An exposed phenylalanine stood on a helix of the target, a cyclase/dehydrase from Actinomycetes, between a proline-rich loop and a run of polar side chains. Across this site lay a helical minibinder of 93 residues.

The target sequence: MTFEISLRIHRPPAEVFAYVADFRNMPRWYQAVERVTATTTTATGKGAQFSMVRSLPGGSARNDVEVTAYTPGEEVAFSSTSGPTPFRYHYLIEPIPGGTRLTLNGQISGAGLPGPFANFDKFAEHLFKQGMNKNLNTLKRILHRDAEET

The starting binder: MRVLEVLEESERDRELKHAAAFFRWKYRLLKRRGFSDREAVDWLREEAEFLREAADETPDKEGPDSPPGYVRNLEKILELLEEVVREQERRRR

That phenylalanine, Phe123, met the binder's third and fourth helices. All structures and binding outcomes here were predicted by computer, and none was measured. Each variant was compared with the parent sequence, the best design up to that point.

## Variant 1

We began with glutamate in place of Trp43, which rested against target Lys134, and methionine in place of Tyr70, which touched target Pro116, Phe117 and Phe123. Predicted affinity was higher, and both mutations were kept. Met70 held the same partners, while Glu43 formed a salt bridge with Lys134, a plausible but unisolated source of the gain.

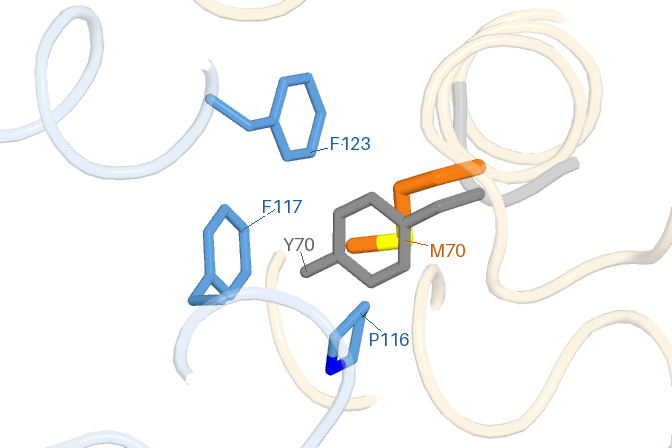
Methionine (orange) in place of Tyr70 (gray), with target Pro116, Phe117 and Phe123 (blue). In every panel, a dashed line is a polar contact in that particular model; the text follows the consensus of the predictions, so the two can differ.

## Variant 2

Next came alanine in place of Phe22, which lay against target Phe117 and Leu127, and tyrosine in place of Asp65, which grazed target Pro116 and Phe120. Computed binding went down. No reliable complex emerged, perhaps because a hydrophobic anchor was gone, though either mutation could have been responsible.

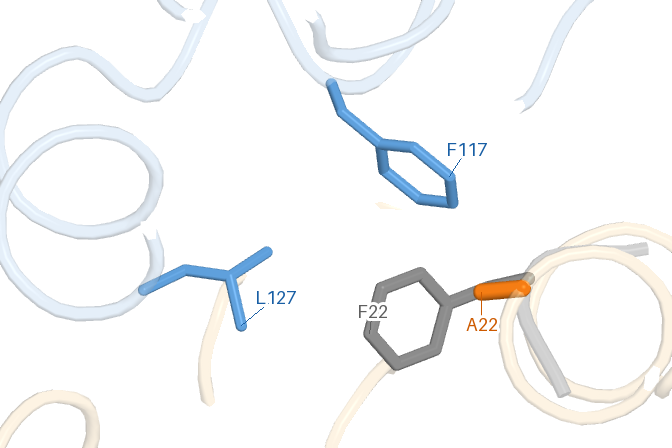
Alanine in place of Phe22, with target Phe117 and Leu127.

## Variant 3

On the second helix, isoleucine went in place of Ala21, which had no lasting target contact. Computed binding went up, and the mutation stayed. Ile21 reached target Pro114, suggesting that the larger hydrophobic side chain covered surface alanine could not.

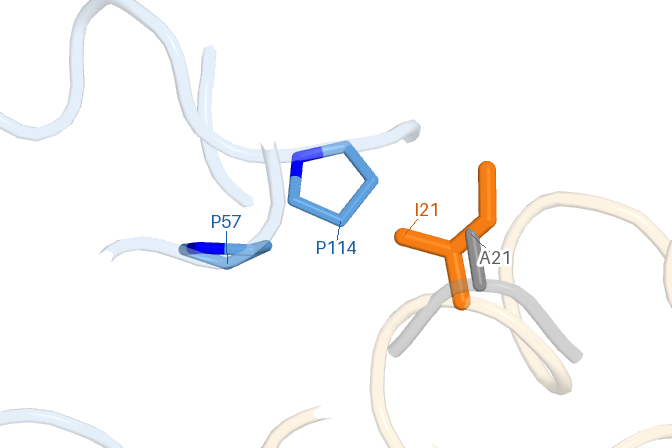
Isoleucine in place of Ala21, with target Pro57 and Pro114.

## Variant 4

Here we had tyrosine in place of Arg32, which brushed target Gln31, Glu34 and Ser55, and serine in place of Pro67, which nestled against target Pro116, Phe120 and Phe123. The pair was expected to hurt. Tyr32 found no steady partner. Ser67 hydrogen-bonded to target Asp121 but left Pro116 and Phe120, possibly a poor trade.

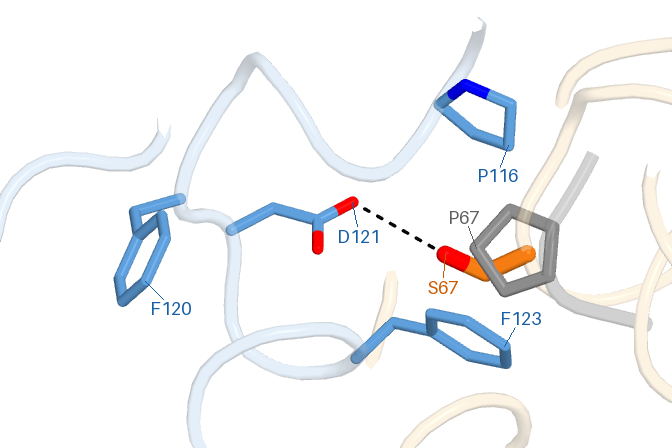
Serine in place of Pro67, with target Pro116, Phe120, Asp121 and Phe123.

## Variant 5

Arginine went in place of Lys26, which skimmed target Leu127, and glutamate in place of Ala54, which sat against target Phe123 and His126. Predicted affinity was lower. Arg26 grazed target Gln31, while Glu54 hydrogen-bonded to His126 and lost Phe123. Charge may have suited that spot poorly.

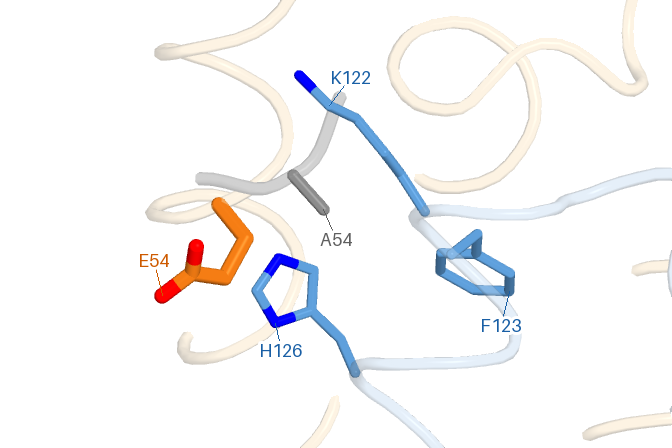
Glutamate in place of Ala54, with target Lys122, Phe123 and His126.

## Variant 6

What about leucine in place of Phe50, which leaned on target Gln130 from the third helix? Computed binding hardly moved, and the parent sequence stood. Leu50 touched the same glutamine, so the aromatic ring appeared dispensable.

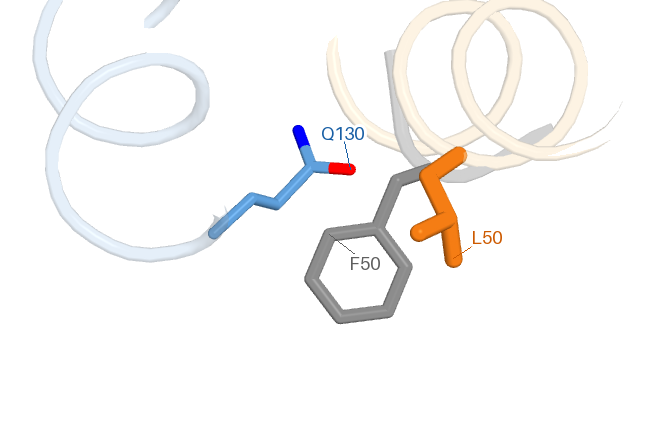
Leucine in place of Phe50, with target Gln130.

## Variant 7

This variant carried tyrosine in place of Glu47, a salt-bridge partner of target Lys134, and alanine in place of Ser66, a loop residue brushing target Pro116 and Phe120. Computed binding went down. Tyr47 settled against target Leu127, and Ala66 had no stable contact. Losing the charge pair was a plausible cost.

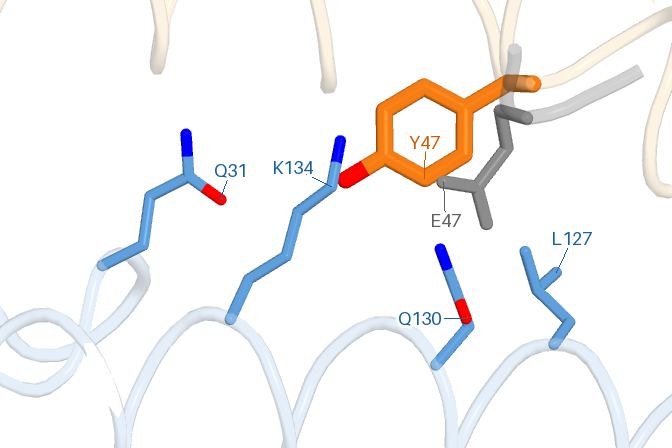
Tyrosine in place of Glu47, with target Leu127, Gln130 and Lys134.

## Variant 8

Leucine in place of Phe50, against target Gln130, returned alongside methionine in place of Leu30, at the fringe of target Gln31. Predicted affinity was essentially unchanged, and neither was kept. Both new side chains preserved the old contacts, as conservative swaps often do.

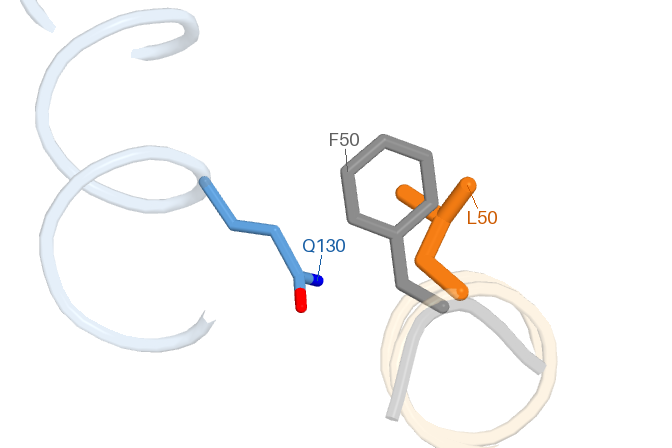
Leucine in place of Phe50, beside target Gln130.

## Variant 9

Then came glycine in place of Phe22, which covered target Phe117 and Leu127, and isoleucine in place of Leu51, which touched target Phe117 and Phe123. Predicted affinity was far lower, and the binder could not be placed with confidence. Glycine removed the ring and probably weakened the helix, although isoleucine may have contributed.

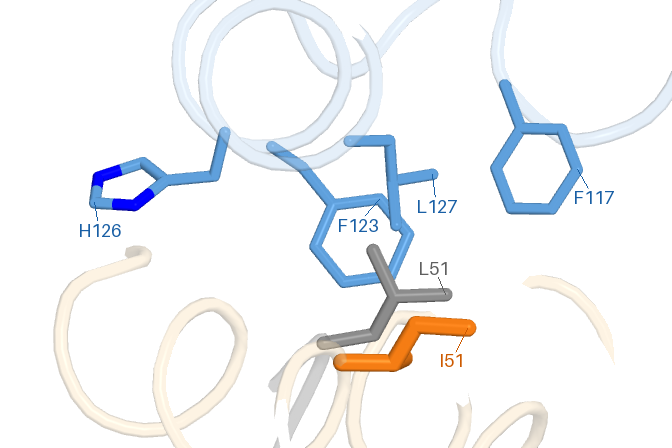
Isoleucine in place of Leu51, with target Phe117, Phe123, His126 and Leu127.

## Variant 10

In a binder loop, lysine went in place of Thr58, which only just reached target Phe120. The mutation was expected to hurt. Lys58 made no lasting contact, and binder Ile21, Leu51 and Pro67 each lost some packing. The local contacts did not explain why.

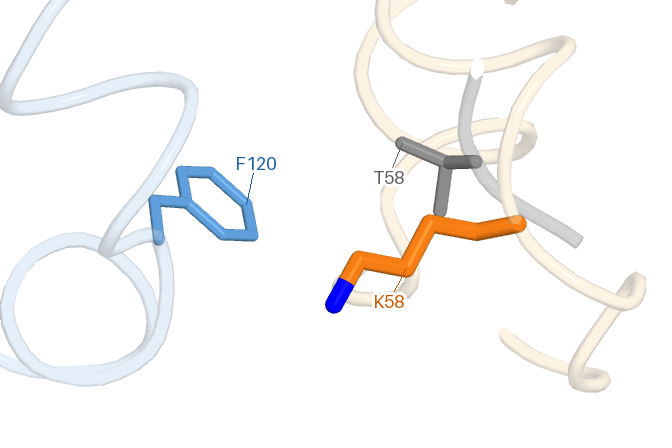
Lysine in place of Thr58, with target Phe120.

## Variant 11

Tryptophan went in place of Arg32, lightly touching target Gln31, Glu34 and Ser55, and tyrosine in place of Arg33, which hydrogen-bonded to the target's Arg28 backbone and lay on Gln31, near the like-charged Arg141. Computed binding went down sharply, leaving no dependable model of the complex. This polar edge may have favored flexible arginines over bulky rings.

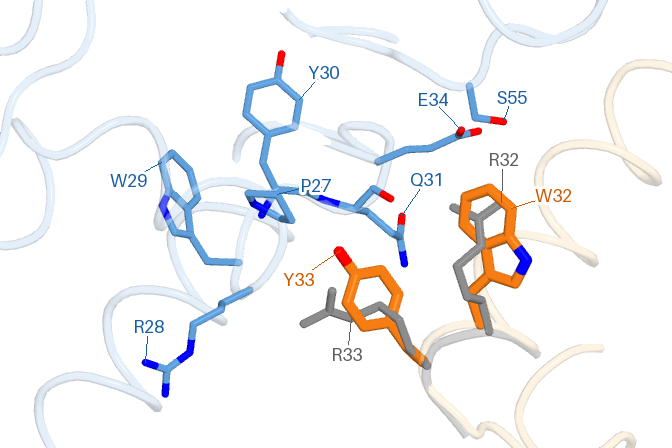
Tryptophan in place of Arg32 and tyrosine in place of Arg33, laid onto the parent sequence's pose, with target Arg28, Gln31 and Glu34.

## Variant 12

Now we had aspartate in place of both Phe50, against target Gln130, and Leu51, against target Phe117 and Phe123. Predicted affinity was far higher, and this became the parent sequence. Asp50 only grazed the target, but Asp51 kept touching Phe123 and hydrogen-bonded to target His126 and Gln130. The backbone of binder Glu47 also bonded to Gln130. These polar target residues apparently rewarded hydrogen-bonding partners, though neither aspartate was tried alone.

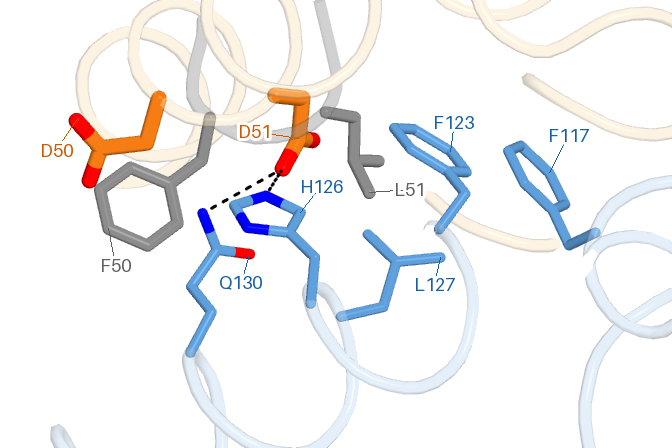
Aspartate in place of Phe50 and Leu51, with target Phe117, Phe123, His126 and Gln130.

## Variant 13

Glutamine went in place of Leu29, which touched target Gln31 and Ala32, with glutamate again in place of Ala54, against target Phe123 and His126. Together they were expected to hurt badly. Gln29 lost Ala32, Glu54 kept both neighbors, and binder Ile21 and Phe22 slipped off target Pro114. Weaker nonpolar packing was a possible cause, with the blame unresolved.

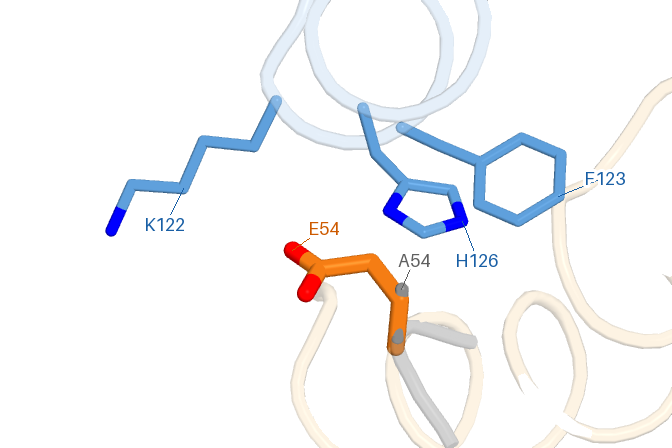
Glutamate in place of Ala54, beside target Lys122, Phe123 and His126.

## Variant 14

In the loops, alanine went in place of Phe35, which had no steady target partner, and of Ser66, which brushed target Phe120. Computed binding went far down, with no convincing bound arrangement. The contacts offered little explanation; Phe35 may have supported the binder's own fold.

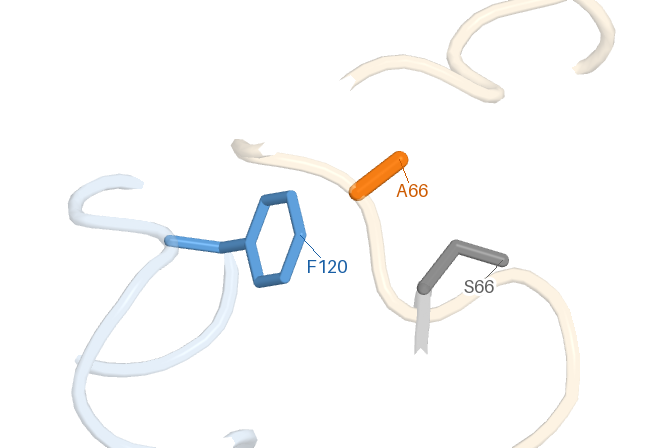
Alanine in place of Ser66, laid onto the parent sequence's pose, with target Phe120.

## Variant 15

Phenylalanine went in place of Ala54, against target Phe123 and His126, and leucine in place of Thr58, by now without a steady contact. Predicted affinity was higher, and both were kept. Phe54 retained alanine's partners and added target Lys122, while Leu58 grazed Lys122 and Phe123. Either or both may have extended the nonpolar cover over that helix.

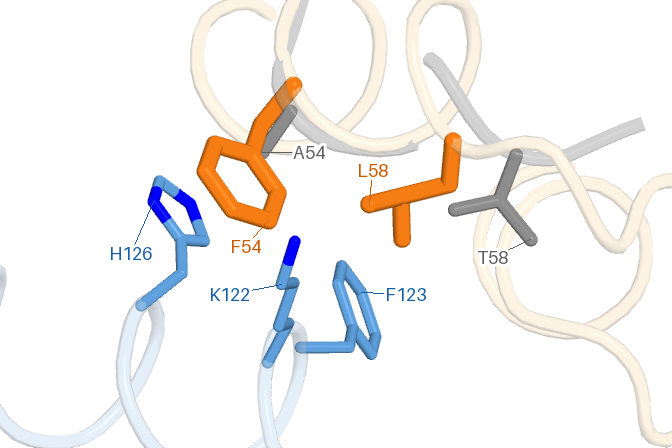
Phenylalanine in place of Ala54 and leucine in place of Thr58, with target Lys122, Phe123 and His126.

## What the predictions favored

That last variant was the best overall, with a confidently modelled interface and predicted affinity far higher than at the start. It carried Ile21, Glu43, Asp50, Asp51, Phe54, Leu58 and Met70.

Its sequence: MRVLEVLEESERDRELKHAAIFFRWKYRLLKRRGFSDREAVDELREEAEDDREFADELPDKEGPDSPPGMVRNLEKILELLEEVVREQERRRR

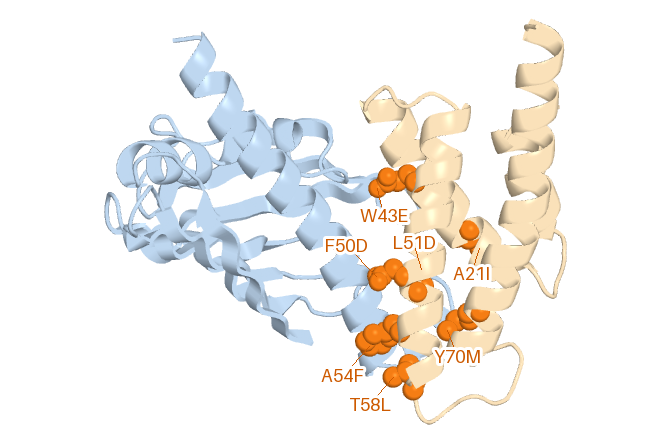
The final complex, with the target pale blue, the binder pale orange and side chains that differ from the start as orange spheres.

So what did this target want? The predictions favored hydrophobic side chains around its Pro114 and Phe117, supplied by binder Ile21, Phe22 and Met70, and around its Phe123, supplied by Phe54, Pro67 and Val71. Target His126 and Gln130 suited hydrogen-bond acceptors, the aspartates at binder positions 50 and 51, and target Lys134 suited glutamates at 43 and 47. Binder Trp25, never varied, lay across target Ser55 to Pro57, while Leu29, Arg32 and Arg33 held the edge around target Gln31.

Mostly on the evidence of paired mutations, the predictions argued against shrinking binder Phe22 or Phe35, putting aromatic rings at 32, 33 or 47, or making 29 or 67 polar. They also disfavored glutamate at 54, lysine at 58 and alanine at 66.